# Designing a minibinder against NADH-quinone oxidoreductase

A tryptophan on one of the target's strands marks this site, its broad ring offering a surface for binder side chains to lean on. The target is NADH-quinone oxidoreductase from a Candidatus Rokubacteria bacterium, possibly just one domain of it, and the binder has 71 residues.

Target sequence: MTAADARARIQERFGMNAIADGGLAVTLPRERWQEFGRFAREELGCRYFNWLSAVDWKDQGLEVLCRVENLDAALVLTMRTRLAAGETACPTLTALYRGADWMERECYDMFGVVFEGHPDLRRILLSEDWEGYPLRKDYAVDTPFAPYR

Starting binder: GKEELEKLAEEFKEKMEKIFPGEDIEKKIEYPDDKDDDDALVILSLPDYKFVTTKDTIQRYLKIILPIYLN

A model of the two together, with the target as the first chain:
């Protein structure tokens, strides 16, 4: 399967245009995150889990990103979903990719993204009694290390 | 700018090398098609894990998270 074939299948199945950027990138509504992940794994052959992460876009909300690969076809796919402002829930990918377990816990710990269906969603880097989510842009940093307040 | 991002990404890599001594950490910056470095992804690759982040998030890693592991 070529990147062009994969792009065409994404357009036909989901009505979405994947952007070529060293691989493919696609932005999805949160409600289709798991459905697309299953499609990527089963129909595009993206069985290799590379990474998952989150970004805080301030008043535009949080974003979850995941990169998976079809190693046999040299196909790299980045899935992105922008959560609505104030929304922190995203479906888990752990049933599709075991490698998502730790990285979803990191996103929860750091940003407060709640991965619905994750088997053991709890802090992994910070202590359990830590207040707040330090990688969010609304986290108060009132120490001398903040360059401008 | 791109100069500030490169400096931050290098500092992030150096601090991570102290946390994971002896690991070969590879740094890569993926710029989007536009010219804005705020959307760039900074990827630090360890043998079994990757840290994927952005410019603004690196500053919080350096200030809040990494000191927990470096003291």
């Amino acid at each position: 399967m070529t990147a062009a074939d994969a792009r065409a299948r994404i357009q036909e199945r989901f009505g979405m245009n994947a952007i070529a950027d060293g691989g493919l990138a696609v932005t999805l509504p949160r409600e289709r995150w798991q459905e697309f992940g299953r499609f990527a794994r089963e129909e595009l052959g993206c069985r290799y889990f590379n990474w998952l992460s989150a970004v805080d876009w301030k008043d535009q909300g949080l974003e979850v990103l995941c990169r998976v690969e079809n190693l046999d076809a040299a196909l790299v796919l980045t899935m992105r979903t922008r959560l609505a402002a104030g929304e922190t829930a995203c479906p888990t990918l752990t049933a599709l990719y075991r490698g998502a377990d730790w990285m979803e816990r990191e996103c929860y710990d750091m940003f407060g993204v709640v991965f619905e269906g994750h088997p053991d969603l709890r802090r992994i880097l910070l202590s359990e009694d830590w207040e707040g989510y330090p990688l969010r842009k609304d986290y108060a940093v009132d120490t001398p290390f903040a360059p401008y307040r | 700018g791109k100069e500030e991002l490169e400096k931050l990404a290098e500092e992030f890599k150096e601090k991570m090398e102290k946390i994971f001594p002896g690991e070969d950490i590879e740094k890569k910056i993926e710029y989007p098609d536009d010219k804005d470095d705020d959307d760039a992804l900074v990827i630090l690759s360890l043998p079994d894990y990757k840290f994927v982040t952005t410019k603004d998030t690196i500053q919080r890693y350096l200030k809040i998270i990494l000191p927990i592991y470096l003291n």

Nothing here is measured: the structures are predictions, and every change in binding is a computer model's assessment of them.

That tryptophan is Trp51. The binder's third strand runs past it, while the binder's second helix lies along the target's loops around Leu125 and Leu135. Each variant is made from the incumbent, the best design so far, and compared with it. All swaps are in the binder.

## The strand edge and the second helix

The opening variant is p.Lys50Ser + p.Thr54Ile + p.Asp56Trp. Lys50 hydrogen-bonds to the target's Asn50 and leans on Trp51, Thr54 touches target Val55, and Asp56 forms a salt bridge with target Lys137. Bottom line: much poorer predicted binding. The model cannot place the binder reliably. Losing two polar partners may matter, but no single swap can be blamed.

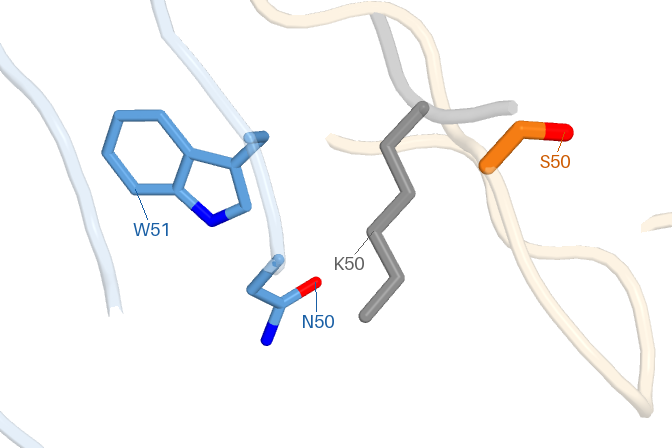
The p.Lys50Ser swap, overlaid on the earlier design's pose, beside target Asn50 and Trp51, with the old side chain gray, the new one orange and target residues blue. These views use one predicted model apiece and draw its polar contacts as dashes; the description keeps to bonds found in a majority of the models.

With p.Tyr31Met, the swap falls on a loop tyrosine that only grazes target Asp21. Relative to the incumbent, it makes the predicted interaction far weaker. No dependable binding arrangement emerges, which so faint a contact does not explain.

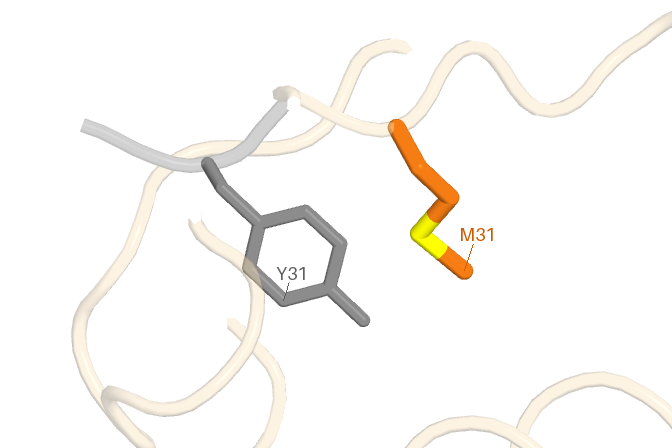
The p.Tyr31Met swap, overlaid on the earlier design's pose, with no target residue near enough to draw.

In the second helix, p.Lys63Pro replaces a lysine resting against target Val141. Given this swap, the model expects greatly diminished binding. It finds no convincing placement. Proline lacks a backbone NH and tends to kink helices, so it probably disturbs neighboring contacts too.

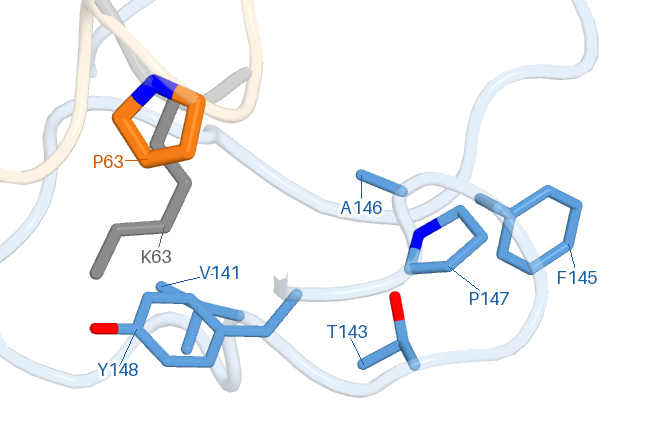
The p.Lys63Pro swap near target Val141, Thr143 and Phe145.

Next is p.Leu41Val + p.Arg60Lys. Leu41 touches target Trp51. Arg60 lies against target Leu135, Lys137 and Val141 and hydrogen-bonds to the backbone of Arg136, Lys137 and Tyr139. One would expect this variant to bind much more weakly than the incumbent. Its docking is uncertain. Lysine keeps the charge but lacks arginine's broad array of hydrogen-bond donors, a plausible cause, although the shorter Val41 could contribute.

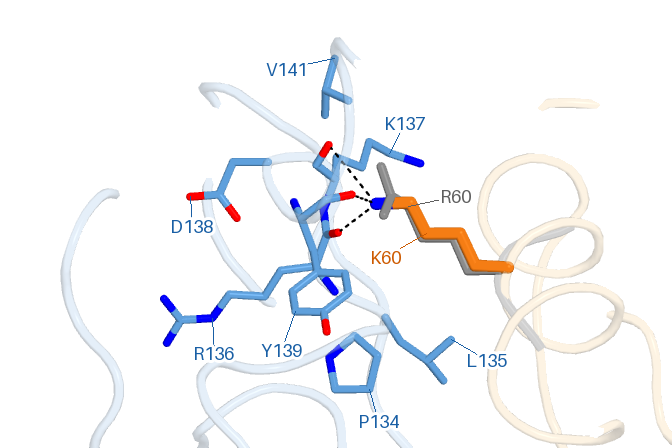
The p.Arg60Lys swap beside the target stretch from Pro134 to Tyr139, and Val141.

On its own, p.Lys50Val replaces the lysine that engages target Asn50 and Trp51. Bottom line: poorer predicted binding. Valine still touches Trp51 but loses Asn50, suggesting that lysine's reach and polar tip both count here.

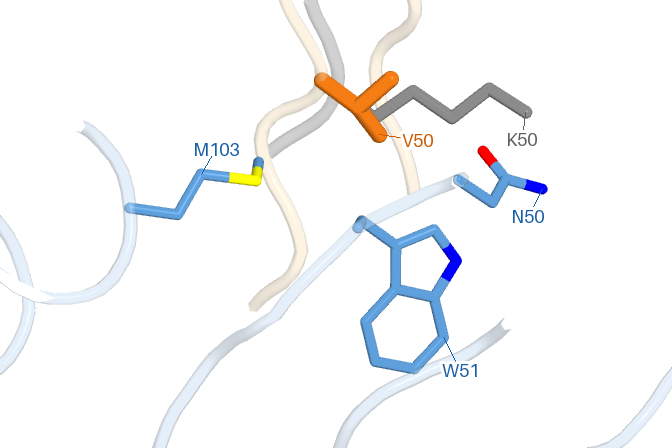
The p.Lys50Val swap with target Asn50, Trp51 and Met103.

## Both ends of the second helix

The swap p.Tyr69Phe removes the hydroxyl from a tyrosine that hydrogen-bonds to the backbone of target Leu125. Relative to the incumbent, it makes the modelled interaction stronger. The phenyl ring now rests against Leu125, and binder Arg60 gains contact with target Arg136. Nonpolar packing apparently makes up for the lost bond. Phe69 is carried forward.

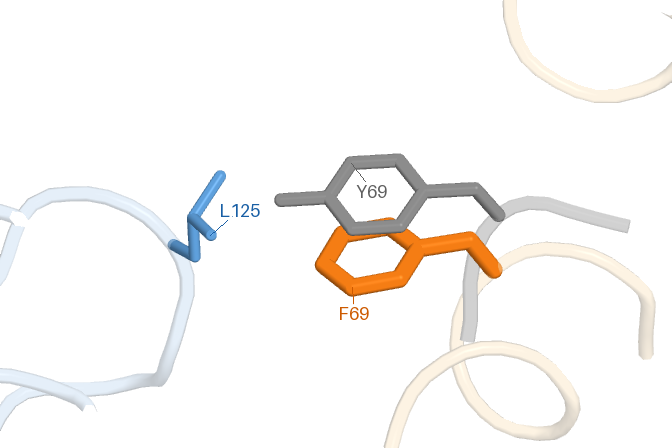
The p.Tyr69Phe swap beside target Leu125.

Then comes p.Thr54Ile + p.Thr57Ser + p.Phe69Tyr, whose outgoing residues touch target Val55, Leu135 and Leu125, respectively. Given these swaps, the model expects improved binding. Ile54 and Ser57 keep those partners, and the restored Tyr69 both touches Leu125 and bonds to its backbone.

Elsewhere, binder Arg60 adds a bond to target Pro134's backbone, Tyr61 reaches target Met110, and Ile64 reaches target Trp130. Packing is lost between binder Asp56 and target Lys137, and between binder Arg60 and target Arg136. The helix may be seating better, but credit cannot be divided among the swaps. This variant becomes the incumbent.

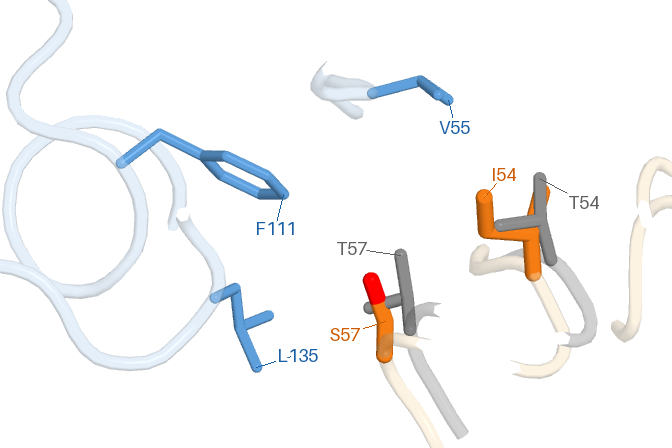
The p.Thr57Ser and p.Thr54Ile swaps with target Val55, Phe111 and Leu135.

## The target's helical face and neighboring loops

In p.Tyr49Leu + p.Tyr61Thr, both outgoing tyrosines hydrogen-bond to target Glu106. Tyr49 also covers target Trp102 and Met103, and Tyr61 covers Met110 and Leu135. One would expect this variant to bind far more weakly than the incumbent. Leu49 makes no lasting contact, Thr61 only brushes Leu135, and binder Phe51, Ser57 and Arg60 lose contacts too. The smaller side chains probably cannot both cover the nonpolar surface and reach the carboxylate.

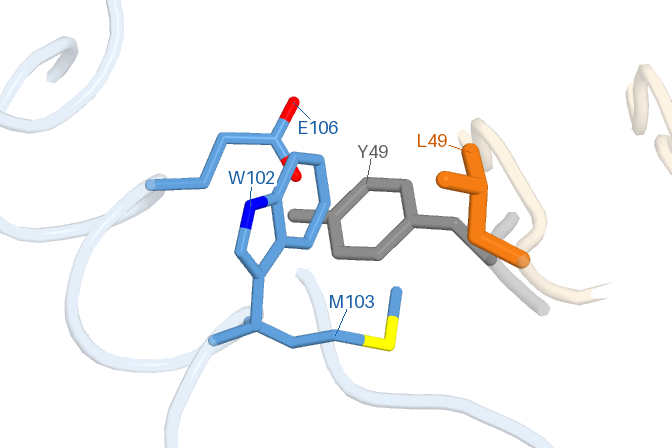
The p.Tyr49Leu swap with target Trp102, Met103 and Glu106.

The pair p.Val52Tyr + p.Arg60Leu changes the valine lying against target Trp51 and Ser53, with a backbone bond to the latter, and the arginine bonded to the target's Pro134–Tyr139 loop. Bottom line: much poorer predicted binding. The model settles on no clear complex. Leucine's side chain cannot donate hydrogen bonds, and tyrosine may crowd the strand pairing; either could be responsible.

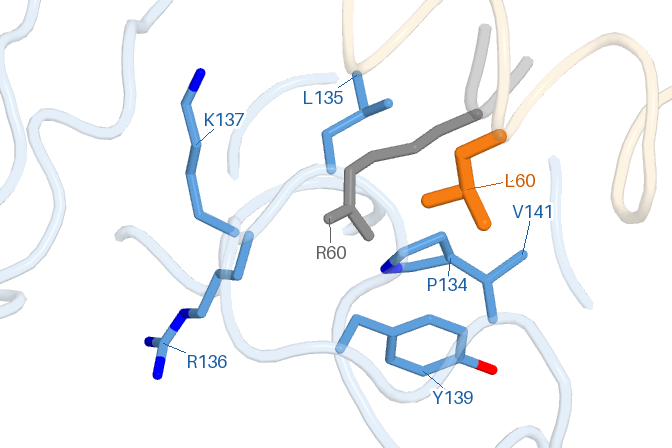
The p.Arg60Leu swap beside target Pro134, Leu135, Arg136, Lys137, Tyr139 and Val141.

With p.Ile64Thr, the outgoing isoleucine sits among target Trp130, Pro134, Tyr139 and Val141. Relative to the incumbent, this makes the predicted interaction weaker. Threonine keeps only Trp130, and is likely too small and polar for this largely hydrophobic hollow.

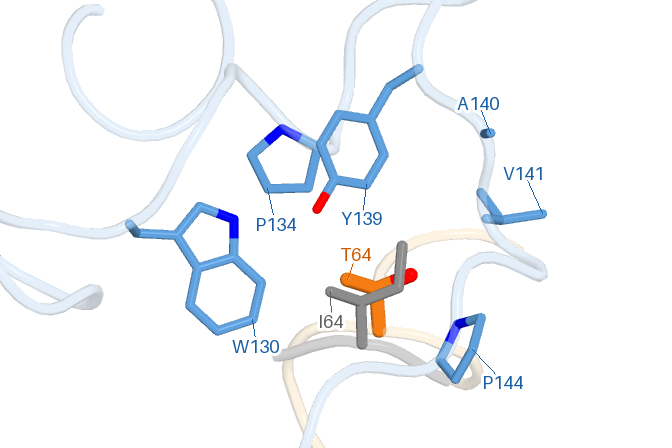
The p.Ile64Thr swap among target Trp130, Pro134, Tyr139 and Val141.

## Around the rim and through the middle

None of the residues replaced in p.Glu10Lys + p.Thr53Val + p.Pro67Lys makes a consistent target contact. Given these swaps, the model expects sharply diminished binding. The binder's position becomes uncertain, and the contacts offer no explanation. Added positive charge or an altered helix shape are only guesses.

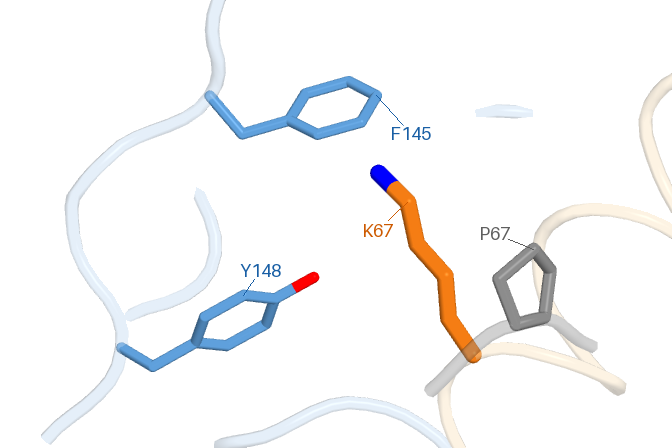
The p.Pro67Lys swap near target Phe145 and Tyr148.

Next, p.Glu30Gln + p.Arg60Leu + p.Ile65Met alters Glu30, which forms a salt bridge with target Arg67, the loop-binding Arg60, and Ile65, which nestles against target Met110, Leu126 and Pro134. One would expect this variant to bind much more weakly than the incumbent. No reliable complex is modelled. Removing both the salt bridge and the arginine's bonds is a likely cause, leaving methionine's own effect unknown.

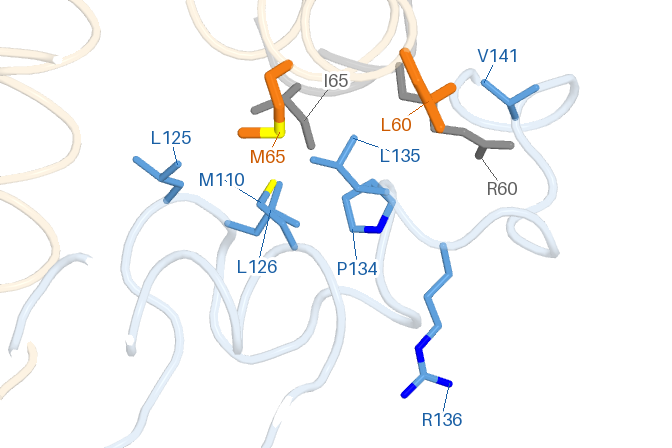
The p.Arg60Leu and p.Ile65Met swaps with target Met110, Leu126, Pro134 and Leu135.

In p.Lys50Leu + p.Phe51Met + p.Ile64Thr, the lysine contacts target Asn50 and Trp51, the phenylalanine touches target Glu106, and the isoleucine fills the hollow by target Trp130. Bottom line: far poorer predicted binding. The model cannot dock this variant convincingly. Thr64 alone carries a smaller penalty, so the strand swaps probably add to the damage.

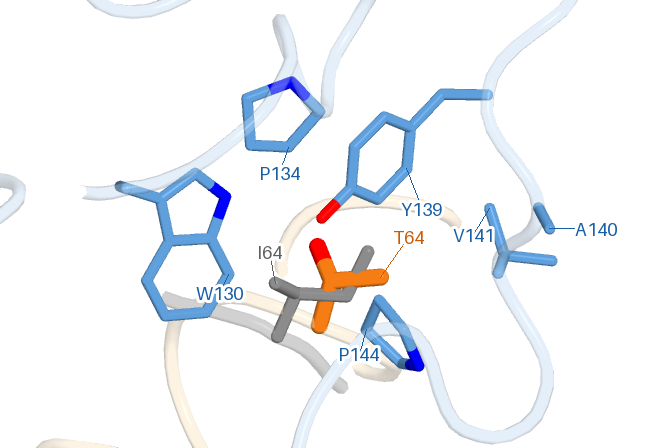
The p.Ile64Thr swap with target Trp130, Pro134, Tyr139 and Val141.

The single swap p.Ile65Trp puts a large ring where isoleucine meets target Met110, Leu126 and Pro134. Relative to the incumbent, it makes the computed interaction much weaker. Tryptophan touches target Leu125 instead, while binder Tyr69 loses its hold on that leucine and Lys63 loses target Val141. The ring seems too bulky to fit without displacing its neighbors.

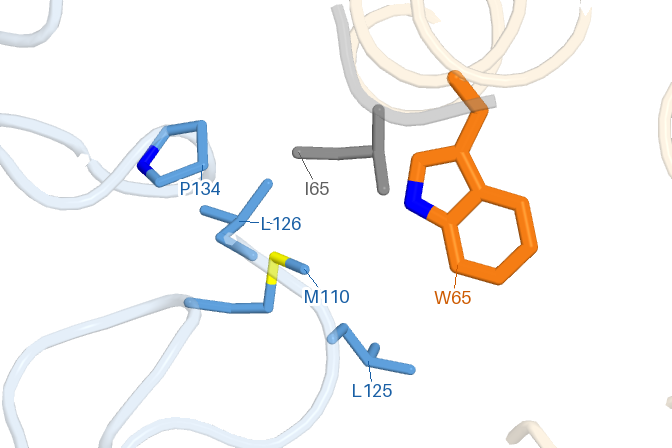
The p.Ile65Trp swap among target Met110, Leu125, Leu126 and Pro134.

In p.Ile43Leu + p.Tyr49Ile, Ile43 just skims target Trp51, while Tyr49 spans target Trp102, Met103 and Glu106. Given this pair, the model expects diminished binding. Leu43 makes fuller contact with Trp51, but Ile49 retains only Trp102. Binder Asp56 also trades its salt bridge with target Lys137 for plain packing. The lost polar interactions plausibly outweigh the new contact.

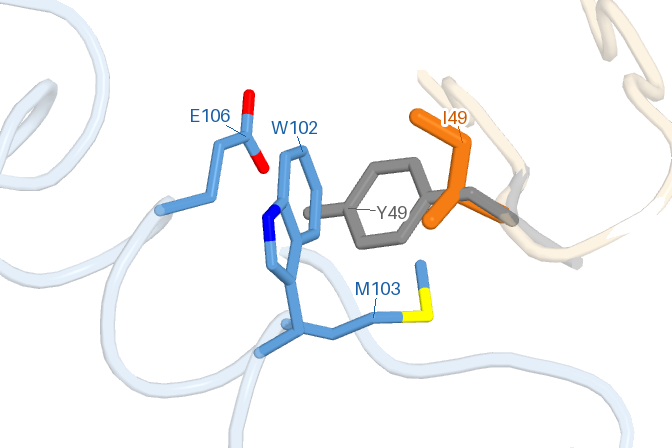
The p.Tyr49Ile swap with target Trp102, Met103 and Glu106.

The variant p.Leu41Phe + p.Arg60Val + p.Tyr61Phe changes the leucine on target Trp51, the arginine bonded to the target's loop backbone, and the tyrosine bonded to target Glu106. One would expect it to bind far more weakly than the incumbent. Phe41 touches target Leu65 instead. Val60 meets target Pro134 and Leu135, and Phe61 keeps Met110 and Leu135, but neither side chain can hydrogen-bond. Binder Ile64 also loses target Pro134. Nonpolar contact appears to be a poor substitute for those bonds.

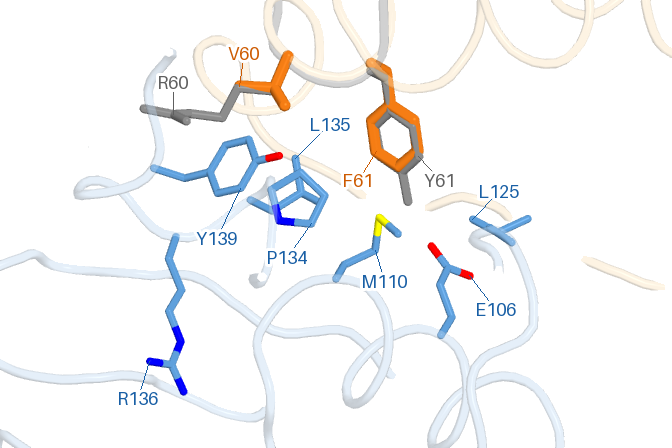
The p.Arg60Val and p.Tyr61Phe swaps with target Glu106, Met110, Pro134 and Leu135.

## The binder's loops, third strand and helix start

In p.Asp33Glu + p.Thr53Val, neither the loop aspartate nor the strand threonine has a persistent target contact. Bottom line: improved predicted binding. The new residues have none either, though binder Tyr61 now reaches target Leu125. Valine suits strands and might steady the fold, but it also appears in the unfavorable variant with Lys10 and Lys67, and the contacts leave the cause open. Both swaps join the incumbent.

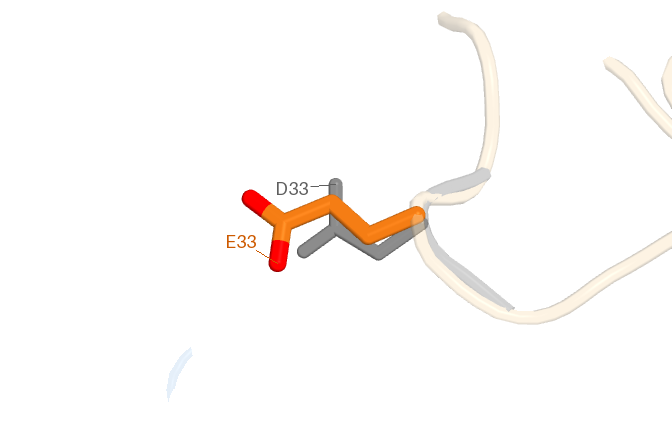
The p.Asp33Glu swap, with no target residue near enough to draw.

With p.Ser57Phe, an aromatic ring replaces the small serine tucked against target Leu135. Relative to the incumbent, this makes the predicted interaction far weaker. No trustworthy placement is found. Threonine and serine both fit here, so phenylalanine probably exceeds the available room.

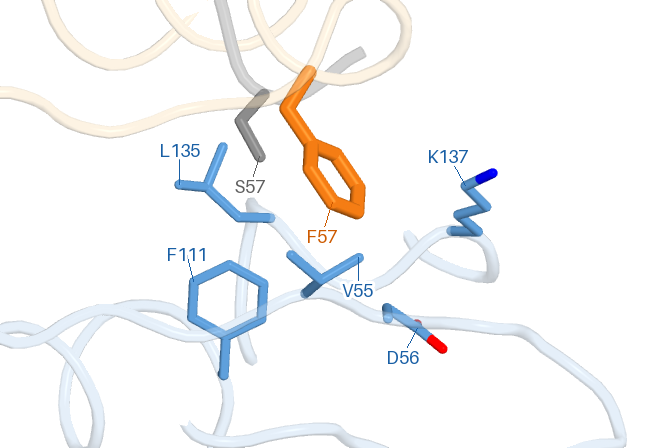
The p.Ser57Phe swap near target Val55, Phe111, Leu135 and Lys137.

In p.Glu30Tyr + p.Val52Ala + p.Ile54Glu, Glu30 pairs with target Arg67, Val52 lies against target Trp51 and Ser53, and Ile54 touches target Val55. Given these swaps, the model expects greatly diminished binding. The binder shifts, and Tyr30 hardly reaches Arg67. Ala52 keeps Trp51 and the backbone bond to Ser53, while Glu54 forms a salt bridge with target Lys137.

Binder Lys50 and Phe51 gain contacts, but Tyr49 loses target Met103 and its bond to Glu106, and Asp39 leaves target Trp57. The new salt bridge apparently cannot repay the disruption.

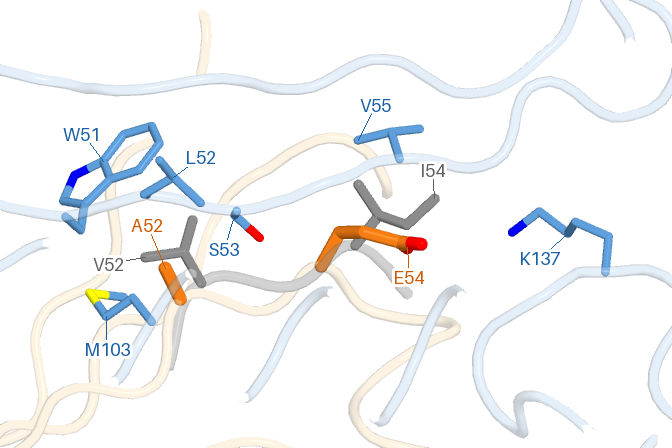
The p.Val52Ala and p.Ile54Glu swaps with target Trp51, Ser53, Val55 and Lys137.

## What this target wants

The best design carries p.Asp33Glu + p.Thr53Val + p.Thr54Ile + p.Thr57Ser, with position 69 back at tyrosine. Its interface is modelled with confidence, and its predicted binding is far better than the starting binder's.

Final binder: GKEELEKLAEEFKEKMEKIFPGEDIEKKIEYPEDKDDDDALVILSLPDYKFVVIKDSIQRYLKIILPIYLN

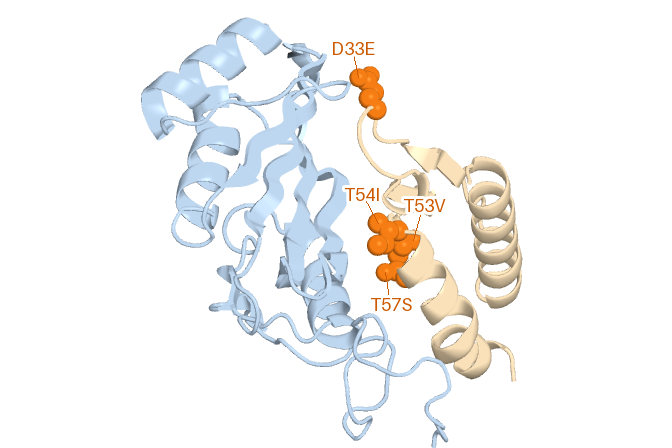
The whole final complex, with the target pale blue, the binder pale orange and side chains that differ from the start as orange spheres.

Along the second helix, the predictions favor arginine at binder position 60, bonding to the backbone of the target's Pro134–Tyr139 loop. Every variant replacing it fares far worse, though each carries other swaps. They also favor a small residue at 57 and medium-sized hydrophobic side chains, here isoleucines, at 64 and 65. Position 69 accepts either tyrosine or phenylalanine against target Leu125.

Across the rest of the interface, the predictions favor binder Lys50 reaching target Asn50, and nonpolar Leu41, Val52 and Ile54 along the target's Trp51–Val55 strand. Binder Tyr49 and Tyr61 supply both rings and hydroxyls around target Glu106, and Glu30 pairs with target Arg67. Of these, only Lys50 is tested alone.

The modelling argues against bulky rings at binder positions 57 and 65, proline at 63, threonine at 64, and trading the polar anchors at 49, 50, 60 and 61 for purely nonpolar side chains. It also cautions against assuming that peripheral positions are free to change, since replacing binder Tyr31 with methionine is enough to undo the predicted complex.